# Tuning a minibinder against a Dielma fastidiosa acetyltransferase

The binder covers a mostly helical surface on its target, a putative acetyltransferase from Dielma fastidiosa, where phenylalanine rings lie among charged and polar side chains.

Target sequence: METKRLILRKFAQRDLFDFFEYASQSDVGINAGWKPHVKISESFEILKNFIASDEILGIEEKASHKLIGSVGLHLDERFRRGIASRELGYVLNHDYWGHGYMSEAVSAVLYVGFVNMHLEIITCGHYPKNDRSRKVIEKNGFKYEGLIRHHSRLYTGEIMDLCQYSITREEYIQKK

Starting binder, 67 residues: KMTKEEFKDKLEKFDEGEIDELFSLLEKKGVDTAKEMKKEYEKIEDPKLKELLEIIILYLEEYFGDQ

Folding the sequences together gives this model.
């Protein structure tokens, strides 16, 4: 799948080095709730899972052919009953922040989810201080649902609340 | 000096099993850093594993320093 500046594609083995680059950055994984990778072998284990997964795409920048992040629609059938629903998650290489890349990727994935996958609702959340993620979510038409108190514990031991959002297919279609 | 694209091209020539074999060896021996990998490089006799480890060492030194 292509956007103006991005290719959203399956991960491949050759992505190991670009993946390790952003997965090792101290401020990338923590905002998505995971520990920065320290060893390249950690990245290879996760990369194998991404290659096998049908829930996550790599974000390639066309200009450089570089893998700069990931975006996914994760299955959560137990949360909603009889509703086609997925949770949006994403990360971006720190050096590529501030250029609208994540909003561009999210917009494309919403099209895939609602039009190609026939989802009825997509959810997404951010930690309270993550203003960059909040702006991406709001720009893409998500509606705020509430603050989930004590949602998760980070690898640092810190307890985090989660600001939860969603967008329905009807809202997505009407916004167009 | 090898570009990131050249590292990717070299890595692509190895299959998943070969990469797994190298990383499993490094994990079993507790080898984590480029410095430790250089010591292990001298002990490895399998030419394919030796070549793959060299690629990993060179990448880490170029883009992560002595990690």
């Amino acid at each position: 799948m292509e956007t103006k500046r991005l290719i959203l594609r399956k991960f491949a083995q050759r992505d190991l080095f670009d993946f390790f680059e952003y997965a090792s950055q101290s401020d990338v994984g923590i905002n998505a709730g995971w520990k920065p990778h320290v060893k390249i072998s950690e990245s290879f284990e996760i990369l194998k899972n991404f290659i096998a997964s049908d829930e996550i795409l790599g974000i390639e920048e066309k200009a450089s052919h570089k893998l700069i992040g990931s975006v996914g629609l994760h299955l959560d059938e137990r949360f909603r009953r009889g509703i086609a629903s997925r949770e949006l998650g994403y990360v971006l290489n720190h050096d590529y922040w501030g250029h609208g890349y994540m909003s561009e990727a999210v917009s494309a994935v919403l099209y895939v989810g609602f039009v190609n996958m026939h989802l009825e609702i997509i959810t997404c959340g951010h930690y309270p201080k993550n203003d960059r993620s909040r702006k991406v979510i709001e720009k893409n038409g998500f509606k705020y649902e509430g603050l989930i108190r004590h949602h998760s514990r980070l690898y640092t031991g810190e307890i985090m609340d989660l600001c939860q959002y969603s967008i329905t297919r009807e809202e997505y279609i009407q916004k167009k | 000096k090898m570009t990131k694209e050249e590292f990717k091209d070299k890595l692509e020539k190895f299959d998943e099993g070969e990469i797994d074999e190298l990383f499993s060896l490094l994990e079993k021996k507790g080898v984590d850093t480029a410095k430790e990998m250089k010591k292990e490089y001298e002990k490895i006799e399998d030419p394919k594993l030796k070549e793959l480890l060299e690629i990993i060492i060179l990448y880490l030194e170029e883009y992560f320093g002595d990690q």

Every structure and effect described here is computed, not measured. Each variant is made from the running best and compared with it. Residues belong to the binder unless marked as the target's.

## F14L/E18D/I19P/L53F

Should I expect F14L/E18D/I19P/L53F to boost binding?

Result: No, expect a steep decline.

Originally, loop residue F14 makes a backbone hydrogen bond to target Q13, and I19 rests against target Q13 and F44. E18 and L53 have no lasting target contacts. The variant cannot be placed reliably, though proline plausibly disrupts helix 2.

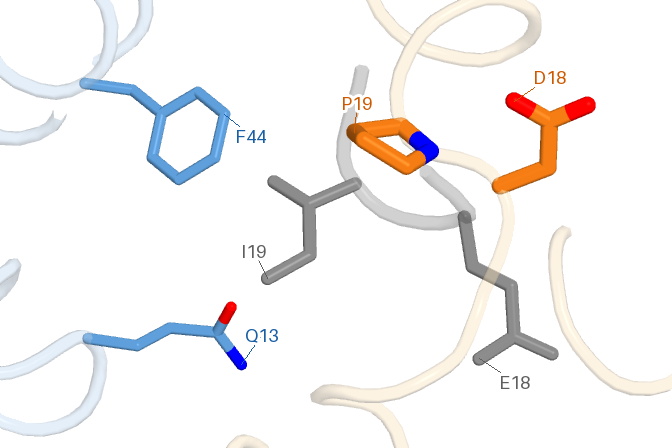
I19P and E18D overlaid on the earlier pose near target Q13 and F44, with old side chains gray, new ones orange and target residues blue. Dashes in these pictures mark polar contacts in a single prediction; the text follows the consensus of the predictions, so the two can differ.

## L11S/F14K/I56G

Would you expect L11S/F14K/I56G to help this binder engage the target?

Result: No, it is predicted to hinder engagement severely.

Besides altering the loop, this removes hydrophobic side chains that meet target F17 from helix 1 (L11) and helix 4 (I56). No dependable pose emerges, perhaps because serine and glycine cannot cover that ring.

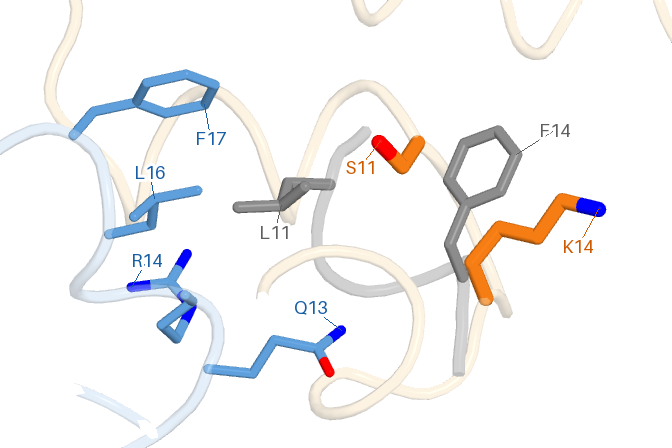
L11S and F14K overlaid on the earlier pose near target Q13, R14, L16 and F17.

## F7M/F23V/Y59V

What's the predicted effect of F7M/F23V/Y59V on binding?

Result: Negative, and strongly so.

F23 in helix 2 spans target I40, S41 and F44, whereas valine reaches only the serine. M7 just grazes target F17, and V59 loses tyrosine's hydrogen bond to that residue's backbone. The smaller side chains probably leave gaps.

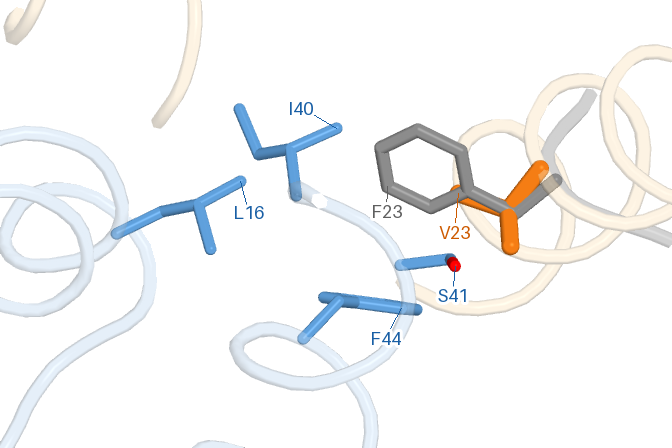
F23V beside target L16, I40, S41 and F44.

## E16Q/I19V/I55V/F64R

True or false: E16Q/I19V/I55V/F64R would outperform the running best.

Result: True, it is predicted to bind better and becomes the running best.

In helix 4, R64 preserves the packing against target F20 and adds a hydrogen bond to target S24. Arginine's long stem and polar tip may suit this mixed patch. The other replacements retain their contacts but could share the credit.

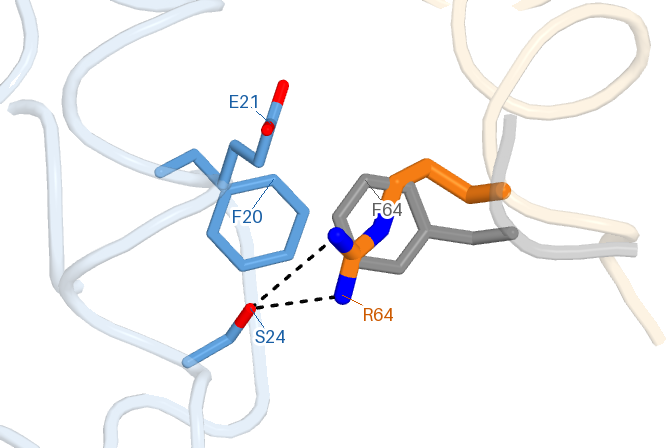
F64R beside target F20, E21 and S24.

## L11F/E12V/F14L

Does L11F/E12V/F14L weaken the interaction?

Result: Yes, the modelled interaction weakens greatly.

L11 nestles among target Q13, L16 and F17, where phenylalanine may be too bulky, and valine cannot reproduce E12's salt bridge to target R14. With F14 also changed and the pose uncertain, the cause stays open.

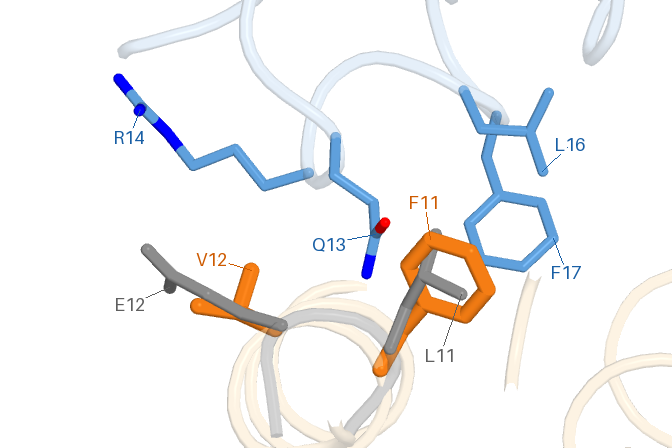
L11F and E12V beside target Q13, R14, L16 and F17.

## F14L/D15F/Q16R/R64I

Give me a call on F14L/D15F/Q16R/R64I: keep, cut, or indifferent?

Result: Cut; predicted binding worsens sharply.

Positions 14 to 16 face target Q13 and K48, while isoleucine at 64 has no polar tip for target S24. Either region could be responsible, as the new contacts cannot be read reliably.

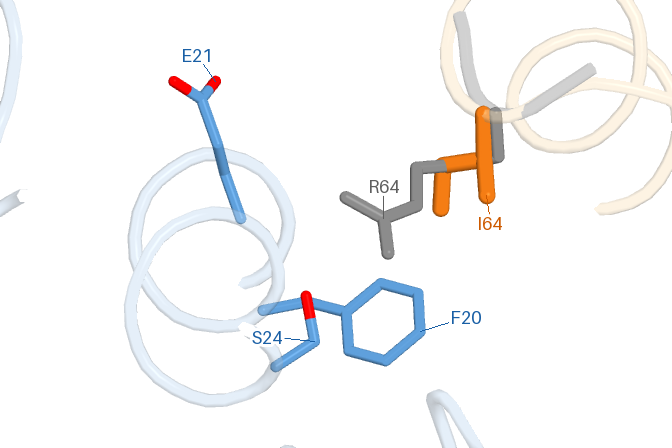
R64I overlaid on the earlier pose near target F20, E21 and S24.

## E5D/F14H

Should I expect E5D/F14H to boost binding?

Result: No, expect a decline.

In helix 1, D5 loses glutamate's salt bridge to target R14, suggesting that reach matters as well as charge. H14 preserves the backbone bond to target Q13, so the contacts show no cost there.

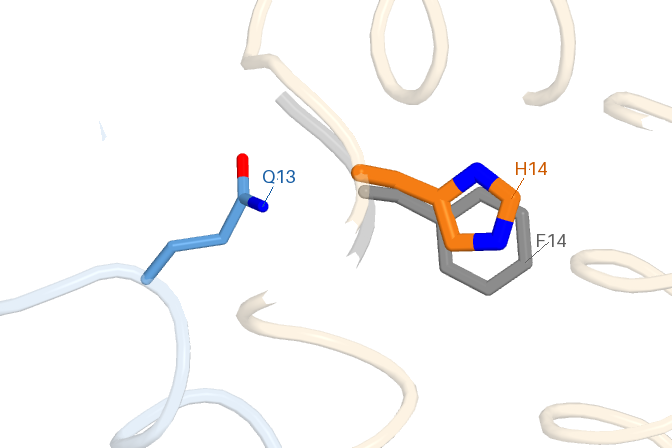
F14H beside target Q13.

## D15S/D32S

Would you expect D15S/D32S to help engagement?

Result: Yes, it is predicted to help, and both loop replacements carry forward.

Position 15 still only brushes target Q13. S32 stays against target K39 without the former salt bridge, while E27 gains packing and a hydrogen bond with target S41. The serines may let helix 2 settle more favorably.

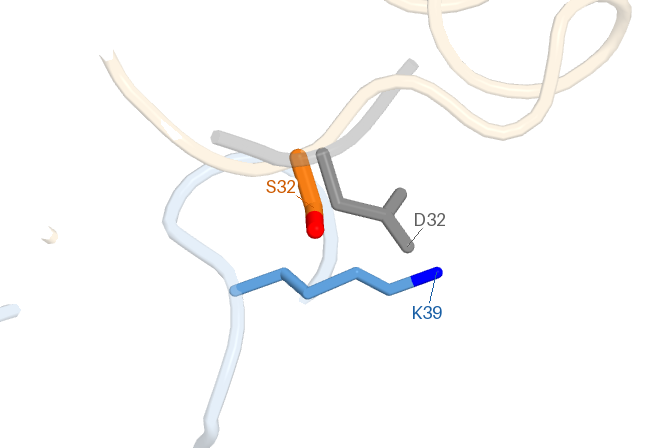
D32S beside target K39.

## L60V/R64I

What does L60V/R64I do to predicted binding?

Result: Negative, by a wide margin.

V60 gives up faint contacts with target F20 and I40. I64 still meets target F20 but loses the bond to target S24, and Y59's bond to the target F17 backbone disappears too. Helix 4 seems less well anchored.

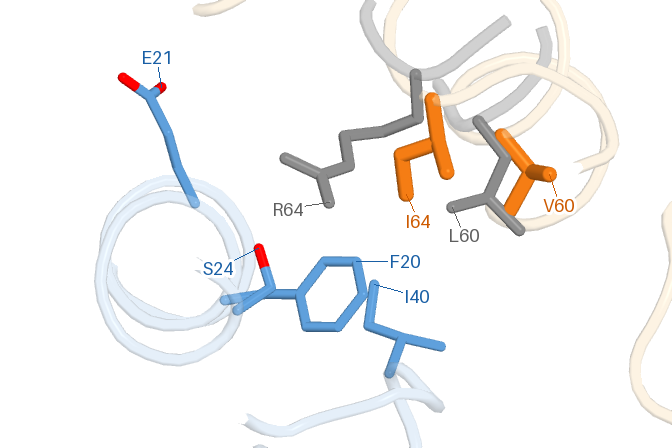
R64I and L60V beside target F20, E21, S24 and I40.

## Q16E/D20S

True or false: Q16E/D20S would outperform the running best.

Result: False, the two roughly tie in predicted binding, so the running best stands.

Position 16 stays against target K48. S20 trades a salt bridge with that lysine for a hydrogen bond and leaves target F44, but also removes a negative charge near target E45. These effects may cancel.

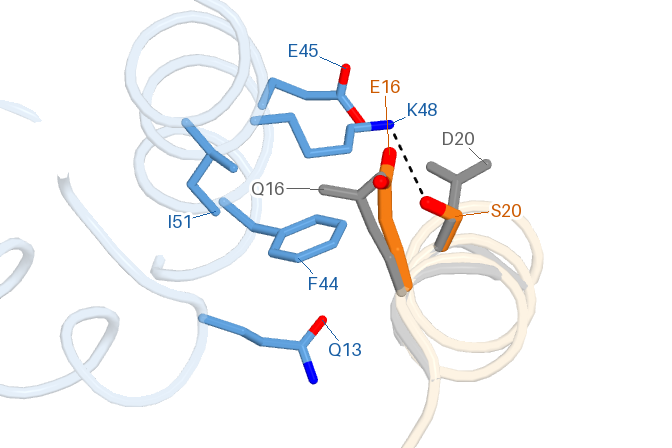
D20S and Q16E beside target F44, E45 and K48.

## E12K/E51D/R64I

Does E12K/E51D/R64I weaken the interaction?

Result: Yes, the computed interaction is much weaker.

E12 lies against target R14, which could repel lysine, and I64 again lacks arginine's hydrogen bonding groups. E51 has no persistent target contact. Without a trustworthy pose, these explanations remain tentative.

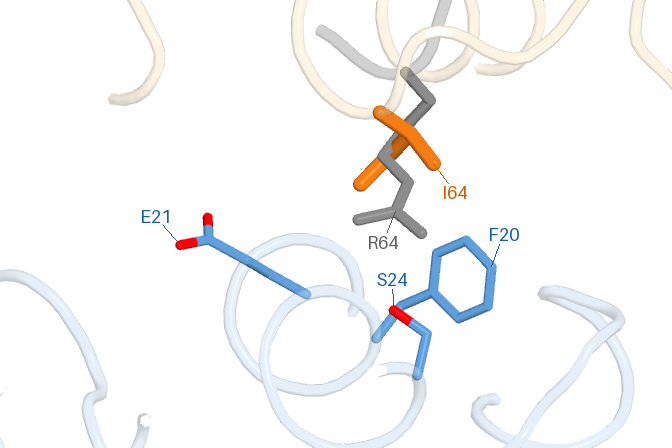
R64I beside target F20, E21 and S24.

## K4L/F7L/D20E

Your call on K4L/F7L/D20E: keep, cut, or indifferent?

Result: Keep; predicted binding improves, making this the running best.

L4 exchanges a salt bridge with target E21 for contact with target F17. L7 largely withdraws from that ring, while V55 closes in and Y59 reaches target I40. E20 retains target F44 and K48 without crowding the like charge of target E45. Both repacking and reduced repulsion may contribute.

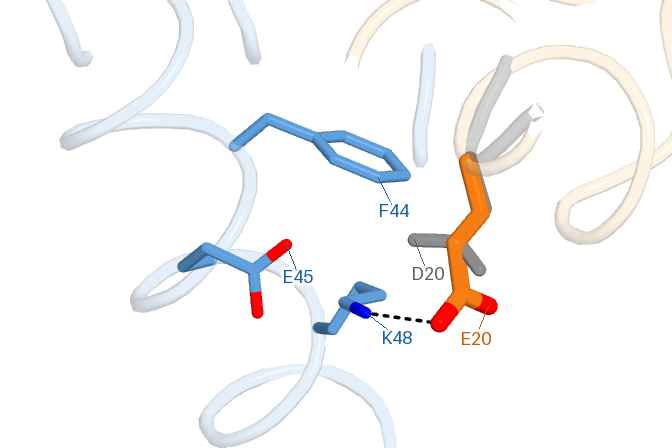
D20E beside target F44, E45 and K48.

## L7Y/K8Q/E20K/Y59V

Should I expect a boost from L7Y/K8Q/E20K/Y59V?

Result: No, expect binding to fall considerably.

The variant has no reliable placement. It removes the charges pairing K8 with target D18 and E20 with target K48, along with Y59's hydroxyl, and adds bulk near target F17. Any of these could hurt.

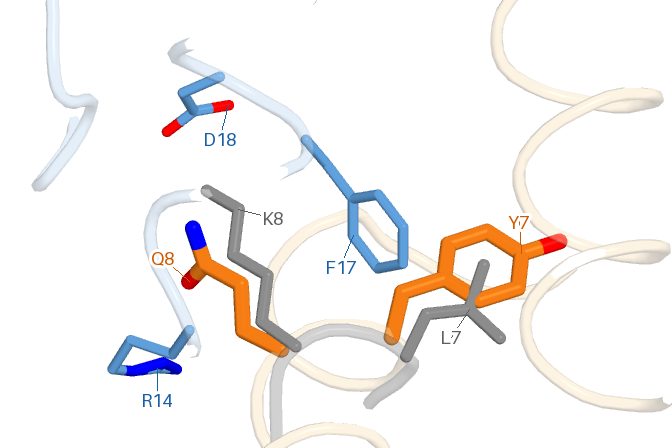
K8Q and L7Y overlaid on the earlier pose near target R14, F17 and D18.

## S15F/V19L/R64I

Would you expect S15F/V19L/R64I to help engagement?

Result: No, the prediction is a major setback.

Leucine may overfill V19's space against target Q13 and F44, F15 adds bulk to the loop, and isoleucine cannot replace R64's bond to target S24. The pose is too uncertain to distinguish these possibilities.

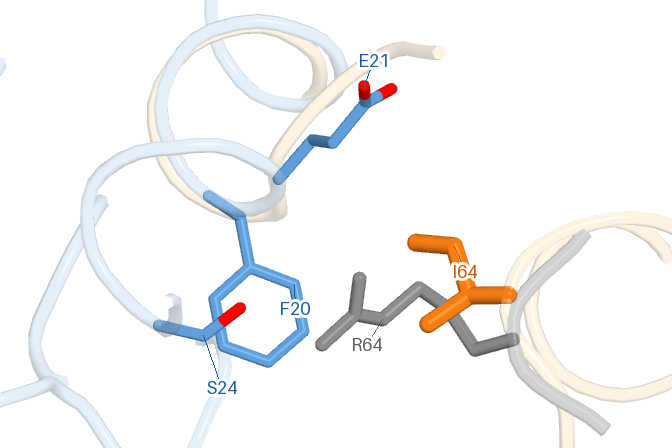
R64I overlaid on the earlier pose near target F20, E21 and S24.

## Q16E/E27D

What's the predicted effect of Q16E/E27D?

Result: Neutral, leaving the running best unchanged.

In helix 2, D27 keeps the salt bridge to target K39 and hydrogen bond to target S41, and E16 still meets target K48. Some packing is lost and E20 nears target E45, apparently at little cost.

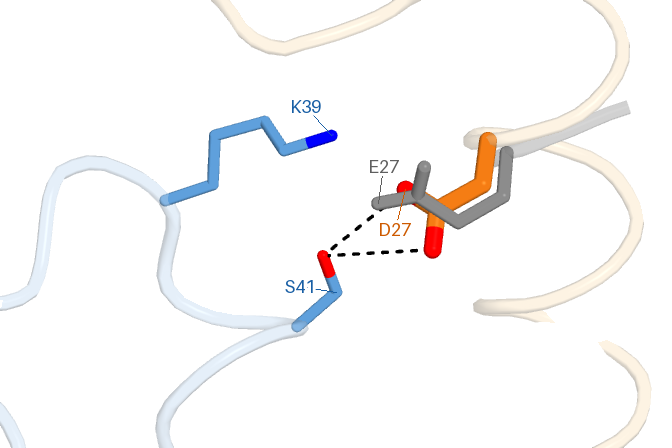
E27D beside target K39 and S41.

## L7P/Q16R

True or false: L7P/Q16R would outperform the running best.

Result: False, it is predicted to bind far worse.

P7 presses against target F17, and R16 adds a hydrogen bond to target Q13 and packing with target F44 and I51. These added contacts do not explain the decline; proline may destabilize helix 1.

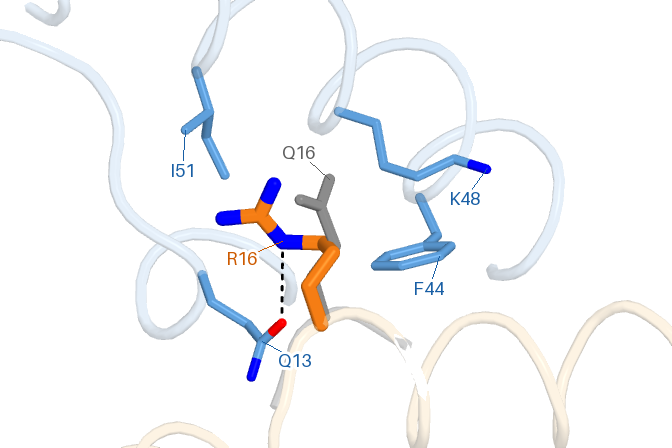
Q16R beside target Q13, F44, K48 and I51.

## What this target wants

The overall best carries K4L/F7L/D15S/E16Q/I19V/D20E/D32S/I55V/F64R and is predicted to bind far better than the start.

Final sequence: KMTLEELKDKLEKFSQGEVEELFSLLEKKGVSTAKEMKKEYEKIEDPKLKELLEVIILYLEEYRGDQ

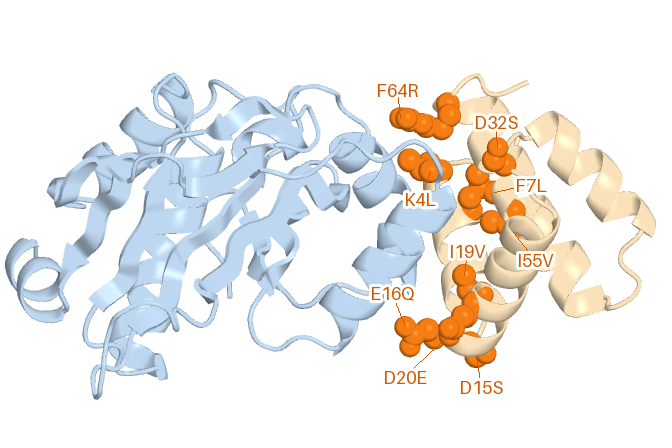
The final complex, with the target pale blue, the binder pale orange and changed side chains as orange spheres.

The predictions favor hydrophobic cover for the target's rings: L4, L11, V55, I56 and Y59 around target F17, and V19 and a large F23 against target F44. At position 64 they favor arginine, which both covers target F20 and bonds to target S24.

Around this core, they favor complementary charges with enough reach: E5 and D9 for target R14, K8 for target D18, E20 for target K48, and either acid at 27 for target K39. Not every salt bridge is needed, since those at 4 and 32 disappear in improved variants, and small serines suit loop positions 15 and 32.

Replacements always come in groups, so individual lessons are inferences. Still, the predictions disfavor variants that put proline in a helix, replace L11 or F14, shrink F23, I56 or Y59, reverse the charge at 12 or 20, or place isoleucine at 64.